# Edits to a minibinder against hydroxyisourate hydrolase

The target was hydroxyisourate hydrolase from *Catenulispora pinistramenti*, possibly a single domain of it. Its site consisted of a β-strand and the neighbouring strands and loops.

Target sequence: MTGQEYGHNDQESVRPGHRYPYRRQGDAIHKDPDSHGKMAISVHICDGAMCTPAADLGVRLRRRIENCPDESYEGRTDSNGFLRFVVEPASWSRLYQIEADLAAYYVIAGVIPSLTAASVELSVMGSSEPLHLSLLISPSSFIVYTANLVPRPD

Starting 63-residue minibinder: GINIEIYYVYNADYDDDVVARARIEIDDDGEIDIELYGASEDYYEEVIDLILIALRHILAEYN

The predicted pose of the binder on its target:
């Protein structure tokens, strides 16, 4: 892995796929009324090989800020493939890494994966708005996606 | 309609730096337009198959 781990020749000014997930979820406008100064980071992970939520999947969240100790949080997805981290806010941008442990997950399911982890790096601009990230995993690949509903005209 | 932006990482035996990106637009009639970037032509079919599987999951999630 190098400084161009998400493609080569990224000397262009355009950075496709470096955009961060937004927090919109269907029709829900859910605000955490007690999130004063706290930031929610949620992940939703589905298993594309078994066509199920990726339940009980180990996920690590790391935050790195210059001149601060590295922060590491761990959790496991629930039966619907969801996991939510609540962390102390940052006043400016932070580098976040979310890593899902595919090796442990697939071995329990009786599958030997060729991809041991799904790792996503995000740059979060100085905001306390919730982050939401969706992953679709398989033994040999993973997809990170965001989806926006576009209202029907008329 | 639904607009989807996808990052995809494909690992075929130690080629774990293969990255592809897709932009998908699905109109209100269910017509799908897929733009795929960065994927090697050697992997086009495999990447498209994975994207179609992902679409099925995404569409089920959004009704």
């Amino acid at each position: 892995m190098t400084g161009q781990e998400y493609g080569h020749n990224d000397q262009e000014s355009v950075r496709p796929g470096h955009r961060y997930p937004y927090r919109r979820q269907g029709d829900a406008i859910h605000k955490d009324p007690d999130s004063h100064g706290k930031m929610a980071i949620s992940v939703h992970i589905c298993d594309g090989a078994m066509c199920t939520p990726a339940a009980d999947l180990g996920v690590r969240l790391r935050r790195r800020i210059e001149n601060c100790p590295d922060e590491s949080y761990e959790g496991r997805t629930d039966s619907n493939g969801f996991l939510r981290f609540v962390v102390e806010p940052a006043s400016w941008s932070r580098l976040y890494q979310i890593e899902a442990d595919l090796a442990a997950y697939y071995v329990i399911a009786g599958v030997i994966p060729s991809l041991t982890a799904a790792s996503v790096e995000l740059s979060v601009m100085g905001s306390s708005e919730p982050l939401h990230l969706s992953l679709l995993i398989s033994p040999s690949s993973f997809i990170v996606y965001t989806a926006n509903l576009v209202p029907r005209p008329d | 309609g639904i607009n989807i932006e996808i990052y995809y990482v494909y690992n075929a035996d130690y080629d774990d730096d293969v990255v592809a990106r897709a932009r998908i637009e699905i109109d209100d009639d269910g017509e799908i337009d897929i733009e795929l970037y960065g994927a090697s032509e050697d992997y086009y079919e495999e990447v498209i198959d994975l994207i179609l599987i992902a679409l099925r999951h995404i569409l089920a999630e959004y009704n």

The binder's first strand paired with target residues Ser140 to Val150, while its helix lay against the target's Leu136 and Tyr145. All structures and outcomes described here reflect a prediction model's view of the interface rather than laboratory measurement. A script made each variant from the best design so far, called the reference, and edits were carried forward only where stated.

## The helix and outlying positions

In D28E/A54E, binder Asp28 had formed a salt bridge from a loop to target Arg152, and helical Ala54 had grazed target Leu136 and Ile143. The variant ranked worse and could not be placed reliably. A charge beside those hydrophobic residues may have been costly, although neither edit was isolated.

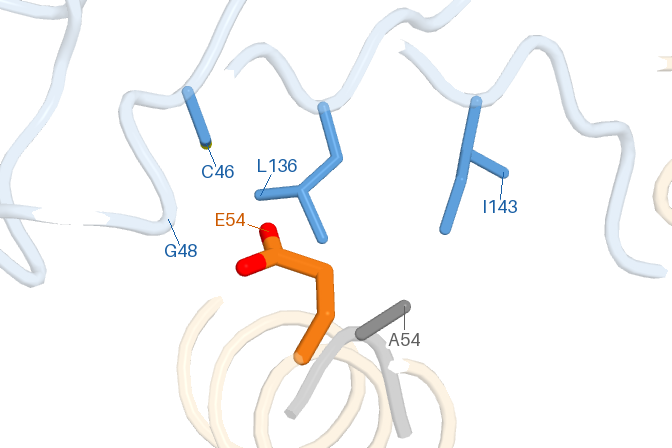
A54E laid onto the earlier pose near target Leu136 and Ile143, with the old side chain gray, the new one orange and target residues blue. Here and below, any dashes link polar atoms that lie close in one sampled model; the text goes by what most predictions agree on, which may be fewer bonds.

H57L/I58M replaced the helix's His57, which had rested on target Cys51 and Leu136, and Ile58, which had met target Tyr145. Predicted affinity decreased. No dependable binding mode emerged to explain why.

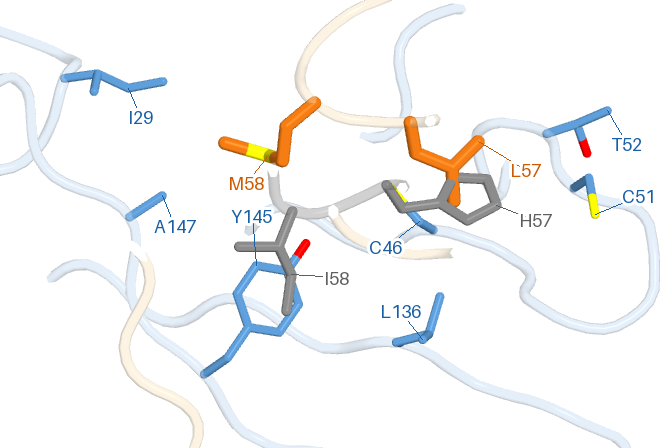
H57L/I58M with target Cys51, Leu136 and Tyr145.

V19T/H57Q changed the same histidine and the binder's second-strand Val19, which had lacked a steady contact. This variant came out ahead in the prediction and became the reference. The pose shifted: Gln57 hydrogen-bonded to target Tyr145, Thr19 brushed target His18, and binder Glu5 gained a backbone hydrogen bond with target Tyr20. A polar partner for the Tyr145 hydroxyl plausibly helped.

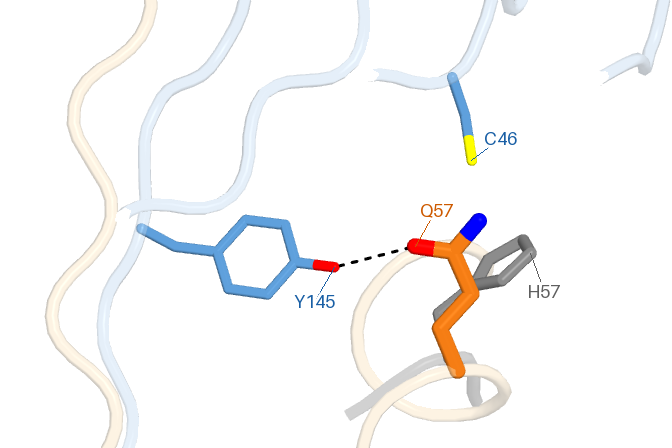
H57Q with target Cys46 and Tyr145, the old binder laid onto the new pose.

## The paired strand and its neighbours

V9G/N11R altered two binder residues paired with the target backbone. Val9 had also contacted target His18 and Phe142, and Asn11 target Ser114 and Leu115. A large predicted loss followed, leaving the placement uncertain. Glycine removes side-chain packing and favours strands poorly, so it may have loosened the pairing.

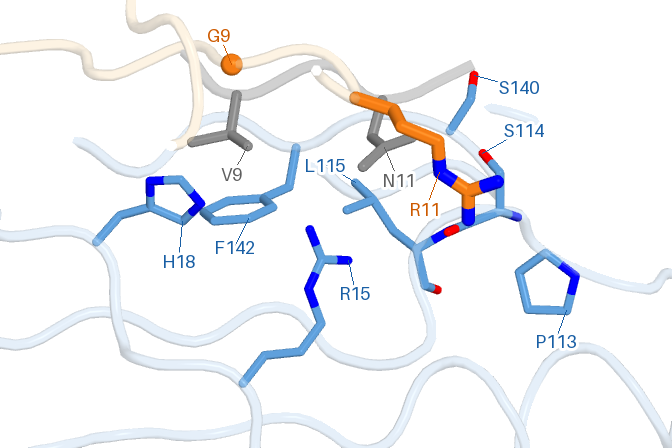
V9G/N11R laid onto the earlier pose, with target His18, Leu115 and Phe142.

N11Q/R21Q lengthened that asparagine and replaced the binder's second-strand Arg21, which had leaned on target Pro21. The pair ranked far worse. Without a trustworthy pose, the cause remained unresolved.

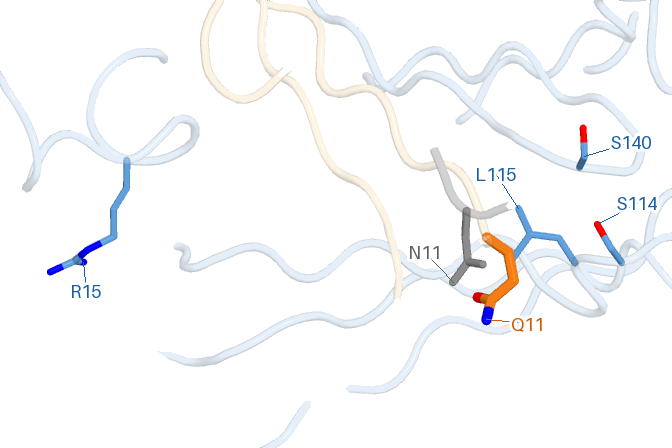
N11Q with target Ser114, Leu115 and Ser140.

In I2T/I58T, binder Ile2 had touched target Ile29, and binder Ile58 had covered target Tyr145 and Ala147. The edits were predicted to be severely damaging, and no credible complex resulted. Hydroxyl groups probably suited this largely nonpolar patch poorly.

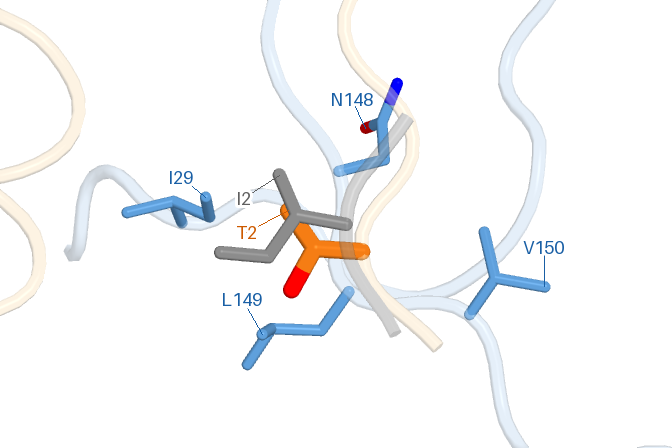
I2T laid onto the earlier pose, near target Ile29 and Leu149.

I4V/I58V trimmed two binder isoleucines, in strand and helix, that had both lain against target Tyr145 and Ala147. Predicted affinity increased, and both edits were kept. The valines retained those partners, suggesting that smaller side chains fitted well if they stayed hydrophobic, though the contacts did not explain the gain.

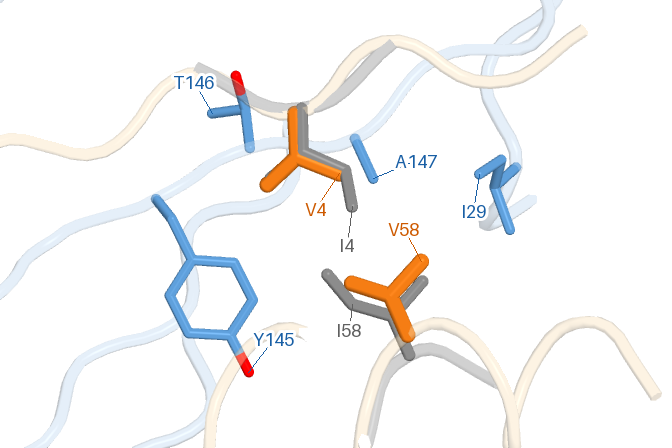
I4V/I58V with target Tyr145 and Ala147.

## The strand and the target's flanking loops

E5H/Y7F/R21S addressed the binder face beside the target's N-terminal loop. Glu5 had made a backbone hydrogen bond with target Tyr20, and Arg21 had met target Pro21. Tyr7 had hydrogen-bonded to target His18 and touched target Tyr20 and Val144. The variant came out behind in the prediction. Strand pairing survived, but His5 and Ser21 lost those loop contacts, and Phe7 left His18 for target Leu122 and Leu133. A looser hold on the loop was a likely cause.

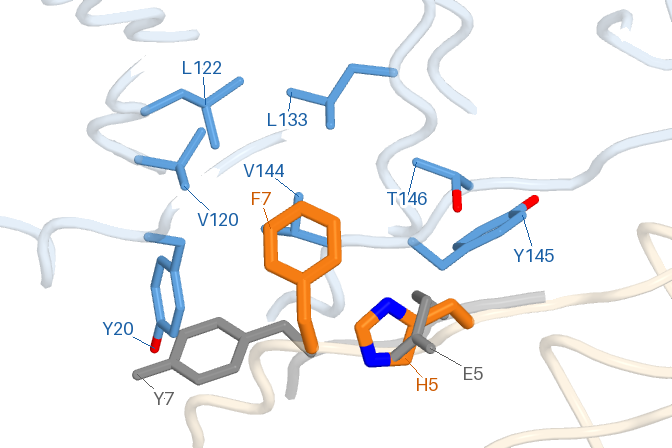
E5H/Y7F with target Tyr20, Leu122 and Leu133.

Y7F/N11R removed the same hydroxyl and replaced binder Asn11, the partner of target Ser114, Leu115 and Ser140. It ranked worse. Phe7 again traded target His18 for Leu122, while Arg11 only skimmed target Ser140, suggesting that this end of the strand had lifted.

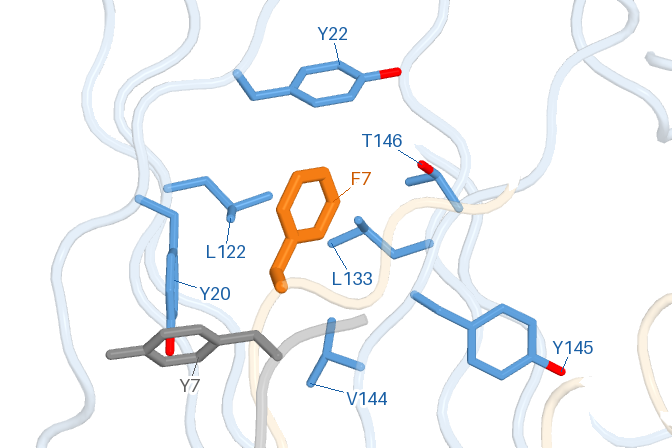
Y7F with target Tyr20 and Leu122, the old binder laid onto the new pose.

Before N3E/D17N, binder Asn3 had paired with target Asn148, and second-strand Asp17 had held target Arg15 by a salt bridge and His18 by a hydrogen bond. The result was a predicted loss. Glu3 added contact with target Val150, but Asn17 found no steady partner, pointing to the missing carboxylate as the probable cost.

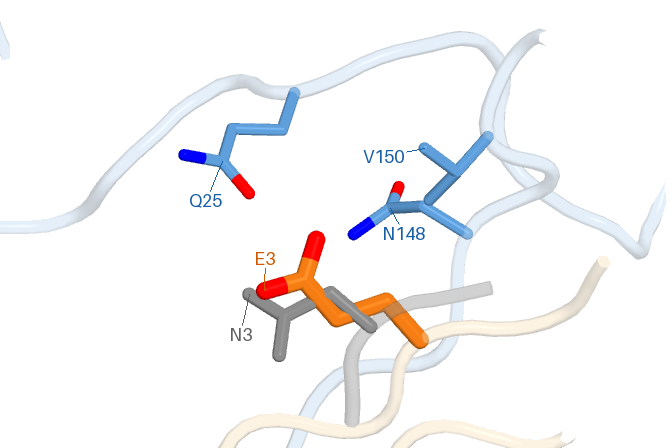
N3E with target Asn148 and Val150.

Y7F/L50N changed binder Tyr7, beside target His18, and the helix's Leu50, which had rested on target Ile143. Predicted affinity decreased sharply. The binder's position was too uncertain to apportion the loss.

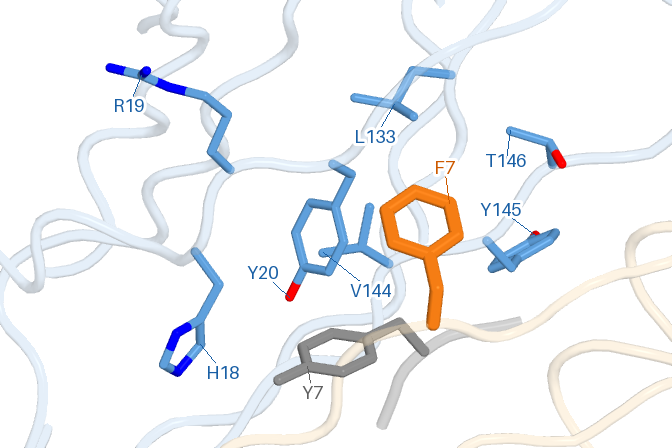
Y7F with target His18, Tyr20 and Val144.

N3E/N11R recombined earlier edits at the binder asparagines paired with target Asn148 and Ser140. It ranked better and replaced the reference. Glu3 reached target Val150, while Arg11 kept the pairing, lay against target Ser114 and Leu115, and hydrogen-bonded to the Ser114 backbone. The added packing may have helped, and the earlier losses with these edits probably owed more to their companions.

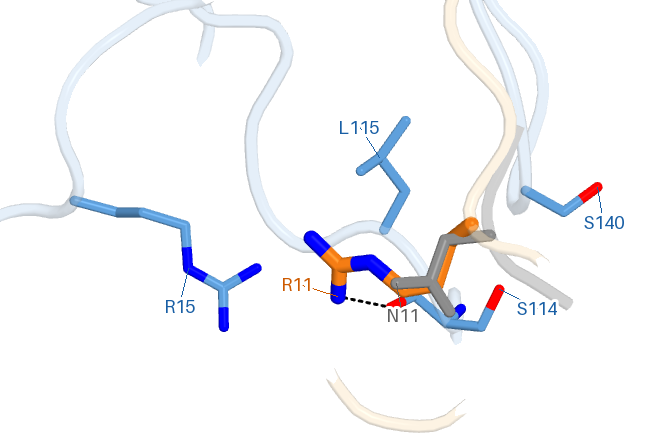
N11R with target Ser114, Leu115 and Ser140.

In E5D/Y7F, binder Glu5 had made backbone hydrogen bonds with target Tyr20 and Thr146, and Tyr7 had contacted target His18, Tyr20 and Val144. The variant fell far behind in the prediction, with no reliable pose. Aspartate's low strand propensity may have contributed. Every variant containing Phe7 had lost, although that edit was never made alone.

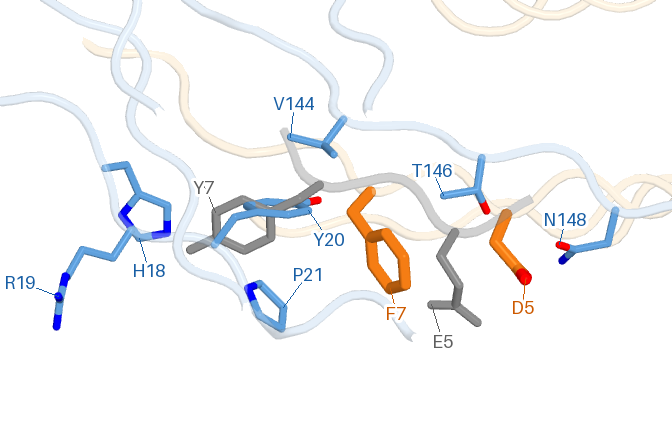
E5D/Y7F with target His18, Tyr20 and Thr146.

## The strand–helix face and its edges

I2L/I6M/Y8M edited one face of the binder strand. Ile2 had grazed target Asn148 and Leu149, Ile6 had met target Ile143 and Tyr145, and Tyr8 target Ser141 and Ile143. The set was predicted to be advantageous and was carried forward. Leu2 engaged target Ile29 and Ala147, both methionines touched target Ile143, and the helix gained contacts. Flexible hydrophobic side chains perhaps let strand and helix settle together.

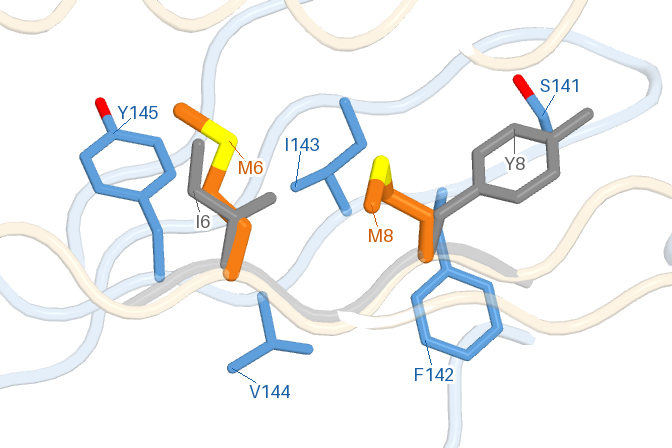
I6M/Y8M with target Ser141, Ile143 and Tyr145.

E5N/L50N replaced binder Glu5, bonded to target Tyr20 and Thr146, and Leu50, then against target Ser141 and Ile143. A predicted gain made this the reference. Asn5 preserved the backbone bonds, Asn50 still touched target Ile143, and binder Asp17 regained target His18. Other contacts disappeared, however, so the reason was unclear.

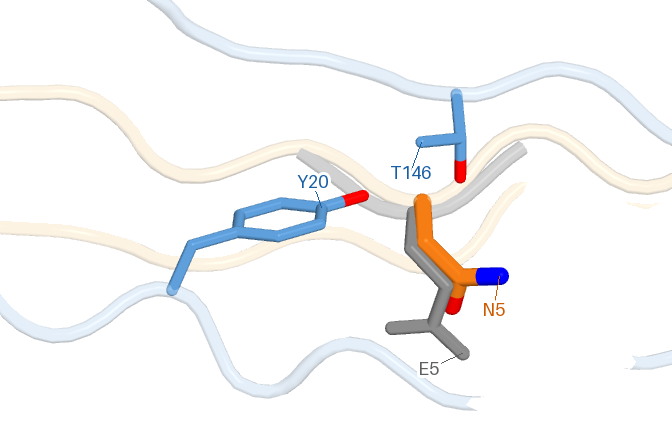
E5N with target Tyr20 and Thr146.

Q57H/V58I restored two starting helix residues. Gln57 had hydrogen-bonded to target Tyr145, and Val58 had contacted target Ile29, Tyr145 and Ala147. The reversion ranked worse. His57 touched target Cys46 instead, and Ile58 lacked the Ile29 contact, consistent with a contribution from the glutamine's hydrogen bond.

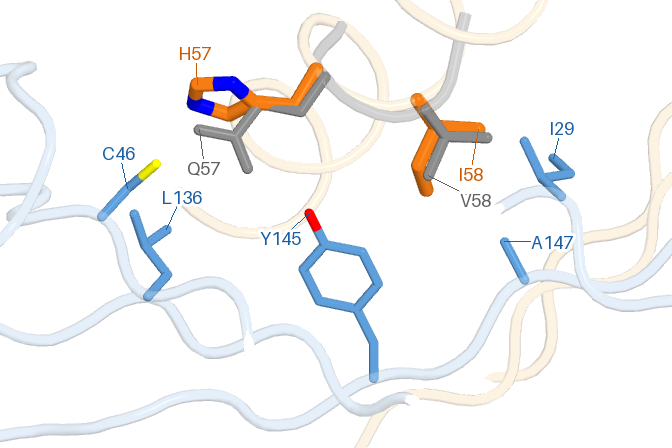
Q57H/V58I with target Ile29, Cys46 and Tyr145.

In L2I/R11F, binder Leu2 had by then only brushed target Ile29, Asn148 and Leu149, whereas Arg11 had gripped target Ser114, Leu115 and Ser140. The predicted loss was large. Ile2 met target Leu149, Phe11 moved among target His18, Val120, Phe142 and Val144, and the strand pairing slipped by two residues. The ring's preference for nonpolar surroundings may have pulled the strand out of register.

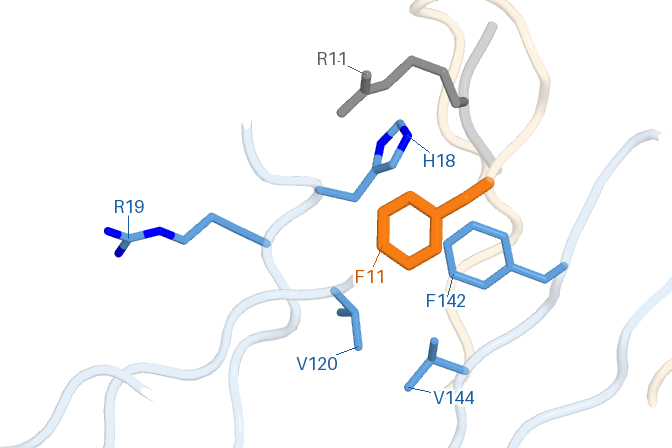
R11F with target His18, Val120 and Phe142, the old binder laid onto the new pose.

D28E/A54I changed binder Asp28, salt-bridged to target Arg152, and Ala54, then against target Tyr145. The edits were predicted to be tolerated, ranking about level, and were not adopted. Glu28 kept the bridge, and Ile54 added target Leu136 and Ile143, suggesting room for nonpolar bulk without evident benefit.

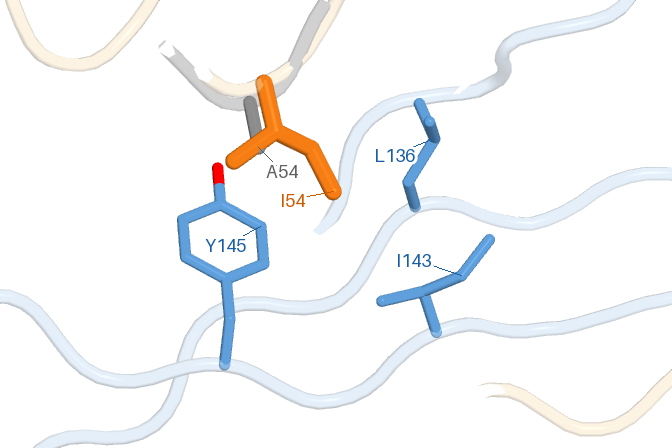
A54I with target Leu136, Ile143 and Tyr145.

I53P/R56Y/Y62K altered the helix, where Ile53 had touched target Leu136, Arg56 had lacked a steady partner, and Tyr62 had covered target Leu149. The variant ranked far worse. Pro53 kept its contact, Tyr56 gained none, and Lys62 scarcely reached target Ile29 and Leu149. Helix strain from proline and lost aromatic packing were both plausible causes.

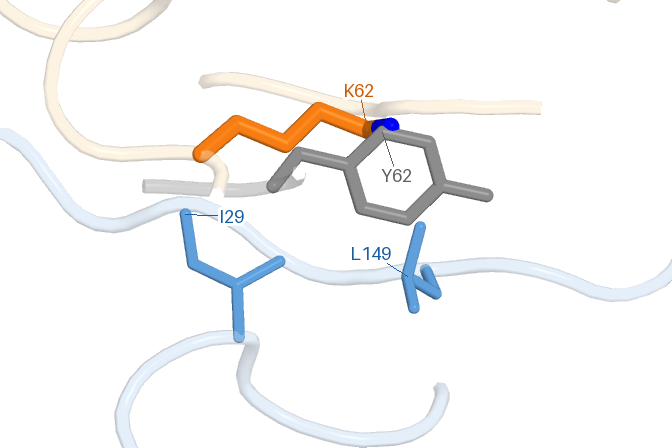
Y62K with target Ile29 and Leu149.

## The whole interface

The best design carried I2L/N3E/I4V/E5N/I6M/Y8M/N11R/V19T/L50N/H57Q/I58V. It ranked far better than the start, with a confidently predicted interface.

Its sequence: GLEVNMYMVYRADYDDDVTARARIEIDDDGEIDIELYGASEDYYEEVIDNILIALRQVLAEYN

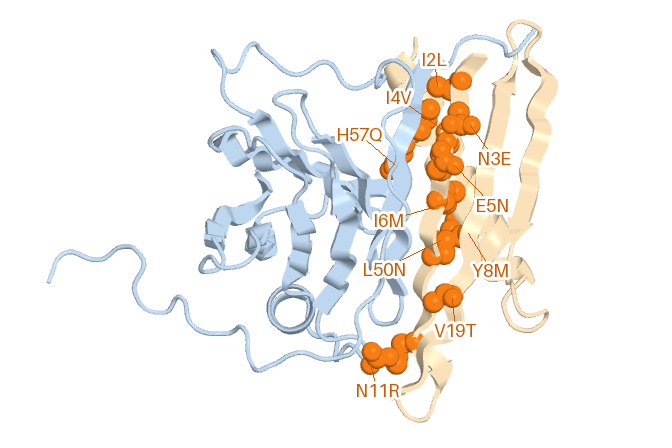
The final complex, with the target pale blue, the binder pale orange and side chains differing from the start as orange spheres.

The predictions favoured a binder strand whose odd positions from 1 to 11 paired in register with target Val150 to Ser140. Along it they favoured Glu3 against target Val150, Tyr7 and Val9 beside target His18, and Arg11 at target Ser114 and Leu115. Acidic side chains at binder positions 17 and 28 engaged the target's loops.

Over the target's Ile143, Tyr145 and Ala147, the preferred binder residues were valines at 4 and 58, methionines at 6 and 8, and a hydrogen-bonding Gln57, flanked by hydrophobic Leu2, Ile53 and Tyr62. Because edits came in groups, individual preferences remained inferences. Within that limit, the predictions argued against glycine or aspartate in the paired strand, phenylalanine at 7 or 11, threonine at 2 or 58, charge at 54 or 62, and proline in the helix.